Engineer: The target is a STAS domain-containing protein from Rhodospirillales: MKYQVSEKGNTATARISGQMTFSDRGEVSGLALALTRGNLPEIVVDLSAVEYIDSAGLGVLLILREAAQEKGRTITLTGMTGSVKEVLDLACFDTLFTFKS

The starting nanobody, numbered sequentially along its chain, is: QVQLQESGGGLVQAGGSLRLSCAASGTIDNIIAMGWYRQAPGKEREFVATISIFGGTIYADSVKGRFTISRDNAKNTVYLQMNSLKPEDTAVYYCAVIRFGPRRRSRPKRYWGQGTQVTVSS

A model of the two together, with the target as the first chain:
């Protein structure tokens, strides 16, 4: 996967692109740090450019959720469509994350 | 190929309890959720409960507060504890597993067990 982190107002946003298929990424620790080091209260993960996600990719999202929770931050998933939306729905991620269309 | 073996069905009086089990074997990598559906005679199969491998649970409104879904990751087994059973709960209960198929970039698919009968007498 590729990602870009930006900060605006009270929100740190990660825009993820490509495929989310790798379970043990050195990149996920860096992404979690980049999203949380700015001390912003809101974290958004934008999945609109994600082409495909599997069980390993779901694990990445859960690591980000735990990192946000450890620092008392909110985390929202946005932009999911097509197969990504289907996978998140089947995994019951709406019980674990806030979804925003 | 994933194989599902259900057990724990039977006949019980209204107000009673049953615990269903479903063990998944064979190709069990890439499972993302396990759950239960049910089908009464002459009716469509309906959702009962699901649990993701990540711990999220969803219940049908008709069973909330009475049924509890749980999972044993070491055994790849899902359980459905059914309390305060009613005659309306009478159905064949099907285990379902949602997993990615063996092909790269496959969509997740639902795989079904053969079902176990639950009969609740008044």
């Amino acid at each position: 996967m590729k990602y870009q982190v930006s900060e605006k107002g009270n929100t740190a946003t990660a825009r993820i692109s490509g495929q989310m298929t790798f379970s043990d990424r050195g990149e996920v620790s860096g992404l979690a740090l980049a999203l949380t080091r700015g001390n912003l209260p809101e974290i958004v993960v934008d999945l609109s450019a994600v082409e495909y996600i599997d069980s390993a990719g779901l694990g990445v999202l859960l690591i980000l959720r735990e990192a946000a929770q450890e620092k008392g931050r909110t985390i929202t998933l946005t932009g999911m469509t097509g197969s990504v939306k289907e996978v998140l729905d089947l995994a019951c991620f709406d019980t674990l994350f806030t979804f925003k269309s | 190929q994933v194989q599902l073996q259900e057990s724990g069905g039977g006949l019980v009086q209204a107000g009673g309890s049953l615990r269903l089990s479903c063990a998944a074997s064979g190709t069990i990598d890439n499972i993302i959720a396990m759950g239960w559906y049910r089908q009464a005679p002459g009716k469509e199969r309906e959702f009962v409960a699901t649990i993701s491998i990540f711990g999220g649970t969803i219940y049908a409104d008709s069973v909330k507060g009475r049924f509890t879904i749980s999972r044993d990751n070491a055994k790849n087994t899902v359980y459905l504890q059914m309390n305060s059973l009613k005659p309306e709960d009478t159905a064949v209960y099907y285990c379902a597993v949602i997993r990615f198929g063996p092909r790269r970039r496959s969509r997740p698919k639902r795989y079904w067990g053969q079902g176990t009968q639950v009969t609740v007498s008044s």

Analyst: All structures and outcomes here are computed predictions, untested by experiment.

Engineer: What does S52M, in the binder's CDR2, do?

Analyst: Predicted affinity decreases. The serine hydrogen-bonds to the backbone of target A91 and rests against A91 and C92. With methionine, the binder cannot be placed reliably, so its new contacts are unknown. The longer side chain may not fit so close to the target's backbone.

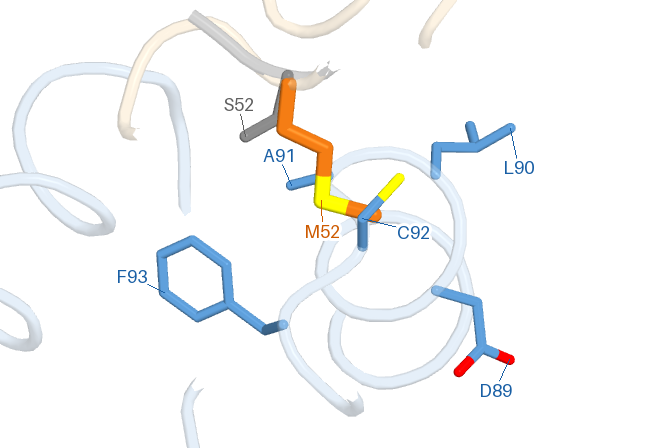
S52M laid onto the earlier pose, with the old side chain gray, the new one orange and target residues, including A91 and C92, blue. Here and below, any dashes link polar atoms that lie close in one sampled model; the discussion ignores those that don't recur across predictions.

Engineer: How about R110L in CDR3?

Analyst: It is expected to reduce affinity relative to the starting design. The arginine only grazes target L90, and the leucine variant has no dependable pose, so the contacts don't explain the loss.

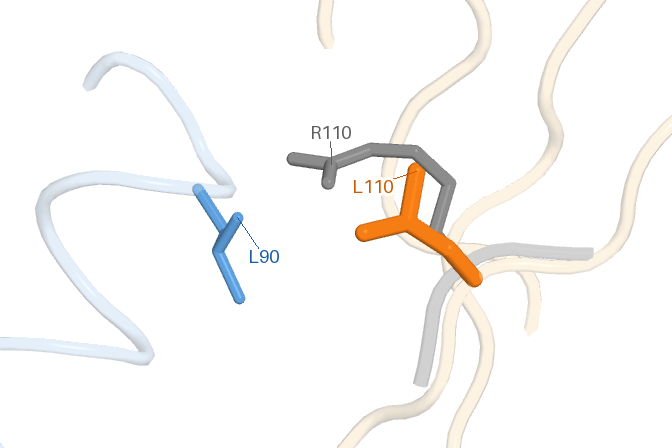
R110L beside target L90.

Engineer: What happens with T50I and G56V together in CDR2?

Analyst: Predicted affinity falls. Binder T50 lightly touches target C92, while binder G56 brushes target C92, T95 and L96. The variant's placement is uncertain. Added bulk could crowd this patch, or the loop may need glycine's flexibility, but neither substitution can be blamed individually.

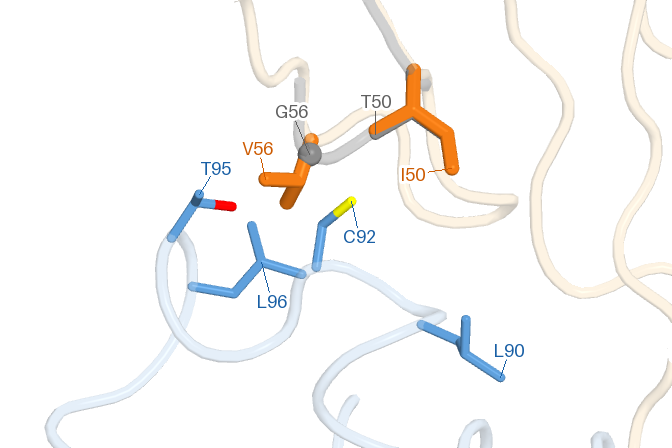
T50I and G56V laid onto the earlier pose, near target C92, T95 and L96.

Engineer: And I32W in CDR1?

Analyst: Predicted affinity decreases. The isoleucine makes glancing contact with target S55, L58, V87, L90 and A91. No trustworthy arrangement emerges with tryptophan, whose rigid double ring may be too large for the space among those residues.

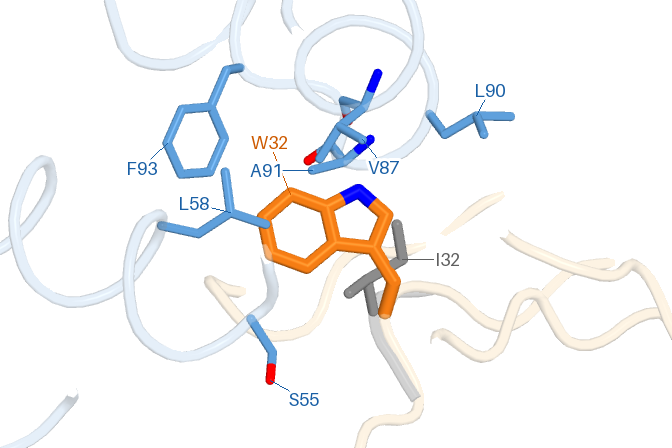
I32W laid onto the earlier pose, among target S55, L58, V87, L90 and A91.

Engineer: What about F54W in CDR2 with S106G in CDR3?

Analyst: The pair is expected to reduce affinity, so the starting design remains the best so far. Binder F54 lies against the target's hydrophobic L58, L62 and F93, and the backbone of binder S106 hydrogen-bonds to target Y52. How the variant sits is unclear. A larger ring or a looser CDR3 could be responsible, and this trial cannot separate them.

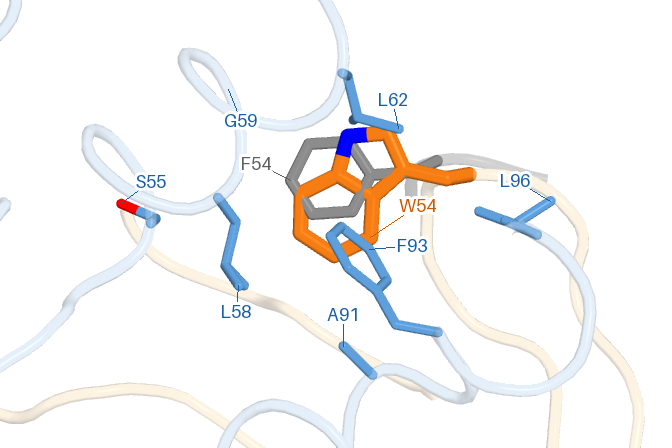
F54W near target L58, L62 and F93.

Engineer: How does I58R in CDR2 fare?

Analyst: Predicted affinity increases, and I58R is carried forward. The isoleucine rests against target C92 and T95. Arginine keeps the C92 contact, hydrogen-bonds to the backbone of target D89 and forms a salt bridge with target D94. Its long, positively charged side chain appears to reach polar partners that isoleucine cannot use.

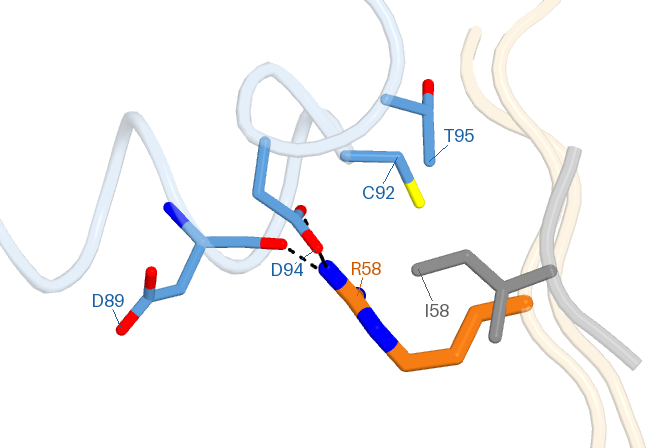
I58R with target D89, C92, D94 and T95.

Engineer: What does R58F do to that design?

Analyst: Predicted affinity falls sharply. Phenylalanine can supply neither the salt bridge to target D94 nor the side-chain hydrogen bond to target D89, and the binder's position becomes uncertain. A rigid, uncharged ring seems poorly suited to this acidic spot.

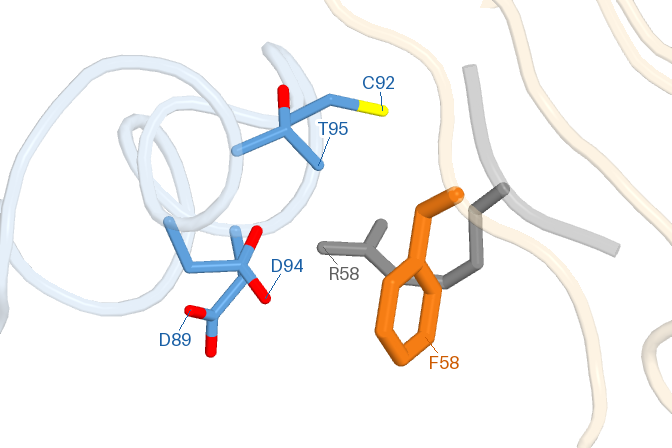
R58F near target D89, C92 and D94.

Engineer: And S52T in CDR2?

Analyst: It is expected to reduce affinity. Serine touches target A91 and hydrogen-bonds to its backbone, whereas threonine contacts target A91 and C92 without that bond. Taken with the methionine result, this suggests there is little room for anything larger than serine.

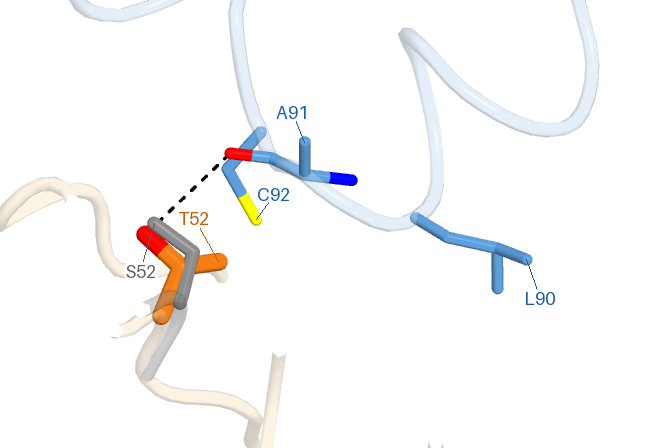
S52T beside target L90, A91 and C92.

Engineer: What comes of R58V?

Analyst: Predicted affinity decreases. Valine still meets target C92 but loses arginine's links to target D89 and D94. Nonpolar contact alone apparently cannot replace them.

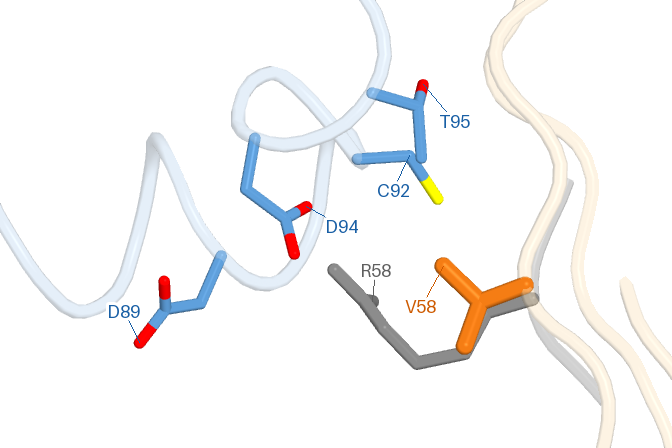
R58V with target D89, C92 and D94.

Engineer: How about P108L in CDR3?

Analyst: Predicted affinity is about the same, so proline stays. Proline sits against target V87 and L90, while leucine meets target E86 and V87. Elsewhere, binder I32 settles against target V87 and binder R110 gains a salt bridge with target E86. The contacts are rearranged with no evident net benefit.

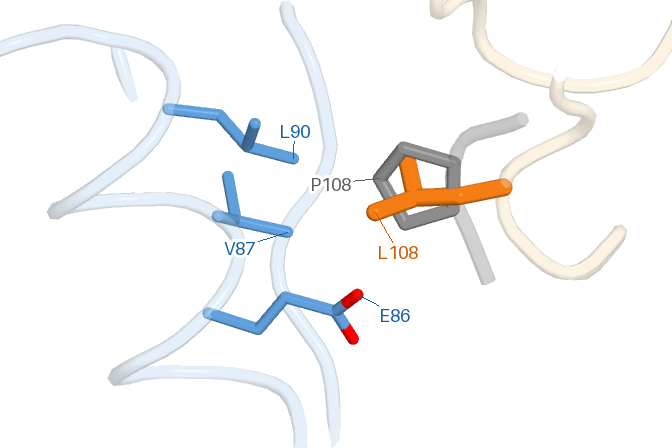
P108L near target E86, V87 and L90.

Engineer: What does F54W do as a single substitution?

Analyst: Predicted affinity is essentially unchanged, and phenylalanine is retained. Both rings nestle against target L58, L62, A91 and F93, so this hydrophobic patch seems to accept either. That casts suspicion on S106G in the earlier pair, though that variant also lacked binder R58, so the comparison is imperfect.

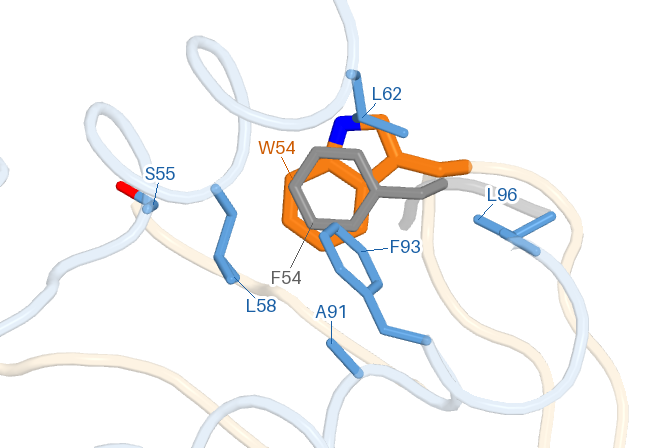
F54W among target L58, L62, A91 and F93.

Engineer: And R58K?

Analyst: Predicted affinity holds about level, so arginine stays. Lysine preserves the hydrogen bond to the target's D89 backbone, the salt bridge with D94 and the contact with C92, and also touches target T95. Since isoleucine, valine and phenylalanine all trail arginine, the useful feature is probably a positive charge on a long, flexible side chain.

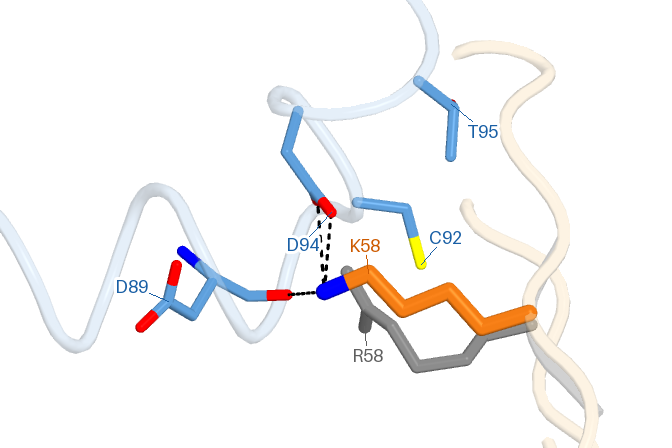
R58K with target D89, C92, D94 and T95.

Engineer: What happens with R105F and P108R together in CDR3?

Analyst: Predicted affinity falls. Binder R105 hydrogen-bonds to target Q19 and leans on target Y52, whereas phenylalanine only skims Q19. At binder position 108, arginine keeps proline's contact with target V87, loses target L90 and forms a salt bridge with target E86. Binder F100 also gains contact with target I53. The losses may outweigh these gains, but neither substitution is isolated.

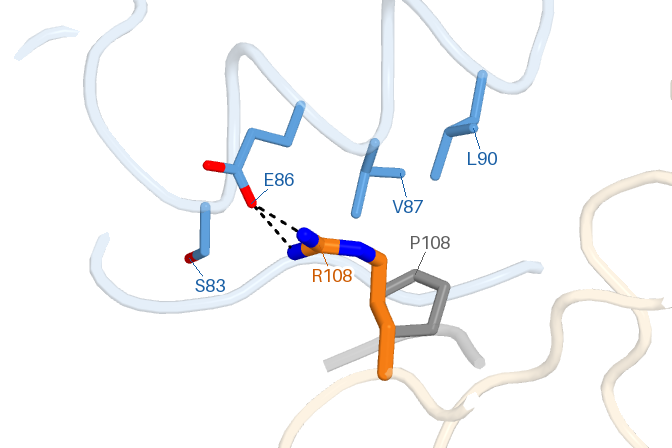
P108R near target E86, V87 and L90.

Engineer: What about R105G?

Analyst: It is expected to enhance affinity, and it joins I58R in the best design so far. Glycine gives up arginine's hydrogen bond to target Q19 and its close contact with target Y52, only brushing the target's E51, Y52 and S83. The gains lie elsewhere in CDR3: binder F100 meets target L58, the backbone of binder G101 hydrogen-bonds to target Y52, and binder R107 rests on target G82. Glycine's small size and flexibility may let the loop settle more closely, which phenylalanine would not offer.

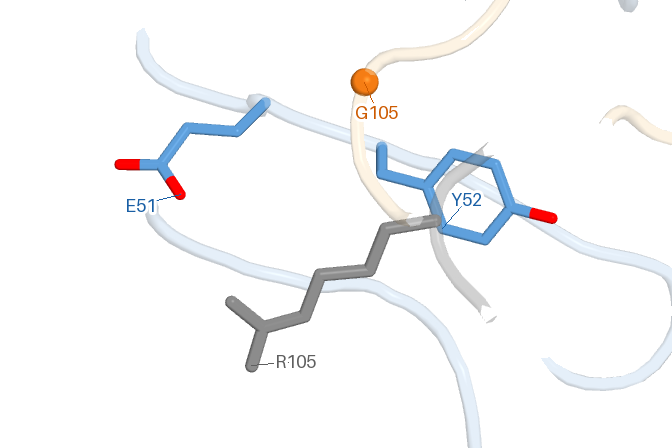
R105G near target E51 and Y52, with the old binder laid onto the new pose.

Engineer: How does the neighbouring substitution R104I fare?

Analyst: Predicted affinity hardly moves, and arginine is kept. Both side chains contact target Q19, and isoleucine also lies against target Y52. That added hydrophobic contact brings no clear advantage.

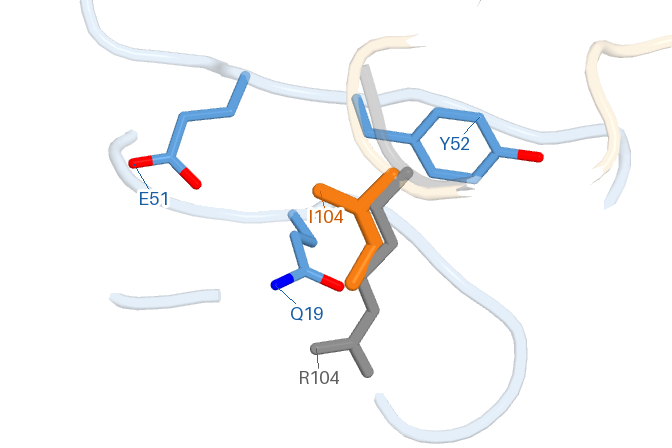
R104I beside target Q19, E51 and Y52.

Engineer: And I32L in CDR1 with S52A in CDR2?

Analyst: Predicted affinity rises, and both are carried forward. Leucine keeps isoleucine's contacts with target L90 and A91 and adds target V87. Alanine stays against target A91 but loses serine's hydrogen bond to its backbone, so that bond appears dispensable, at least in this pair. Leucine's shape may suit the hydrophobic surface while alanine fits a tight space, but the credit cannot be divided.

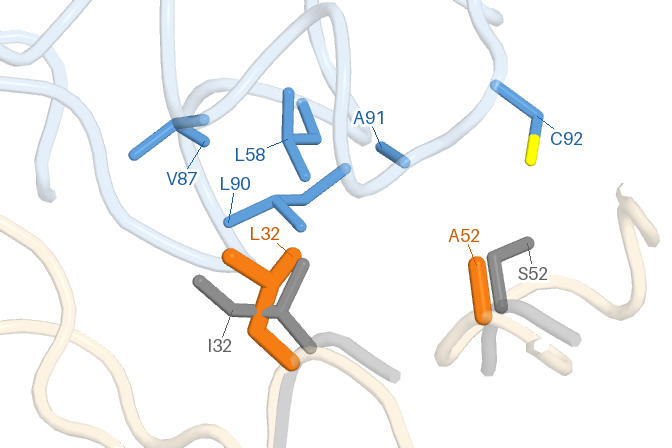
I32L and S52A with target V87, L90 and A91.

Engineer: Which design is best overall?

Analyst: The one carrying I32L, S52A, I58R and R105G. Its predicted affinity is far higher than the starting design's, and its interface is modelled with confidence. Its sequence is: QVQLQESGGGLVQAGGSLRLSCAASGTIDNILAMGWYRQAPGKEREFVATIAIFGGTRYADSVKGRFTISRDNAKNTVYLQMNSLKPEDTAVYYCAVIRFGPRRGSRPKRYWGQGTQVTVSS

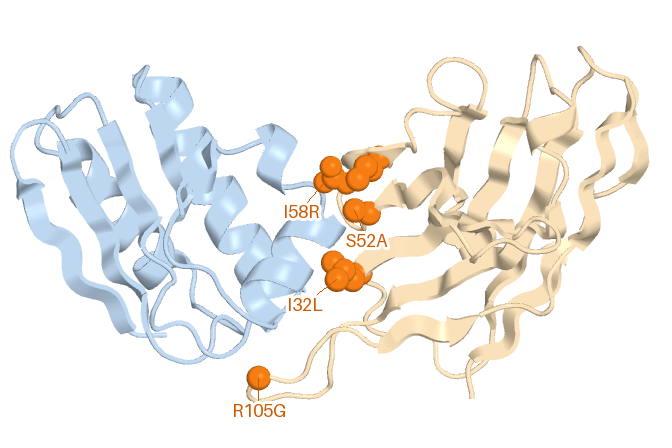
The whole final complex, with the target pale blue, the binder pale orange and the side chains that differ from the start as orange spheres.

Engineer: What does this target want from a binder?

Analyst: The predictions favor hydrophobic side chains against the target's helices, supported by positive charges near its acidic residues. Binder L32, I98, F100 and P108 together cover target V87 and L90, while an aromatic ring at binder position 54, phenylalanine or tryptophan, covers target L58, L62 and F93.

The clearest preference is for arginine or lysine at binder position 58, reaching target D94 and the backbone of D89. Binder R107 and R110 also form salt bridges with target E86 in the final model. Small residues are favored at binder position 52, against target A91, and at 105, where glycine may help the backbone of binder G101 reach target Y52.

The predictions argue against hydrophobic residues at binder position 58, side chains larger than serine at 52, tryptophan at 32 and leucine at 110. They also caution against judging a substitution by a new contact alone, since an added salt bridge or hydrophobic contact does not always raise predicted affinity.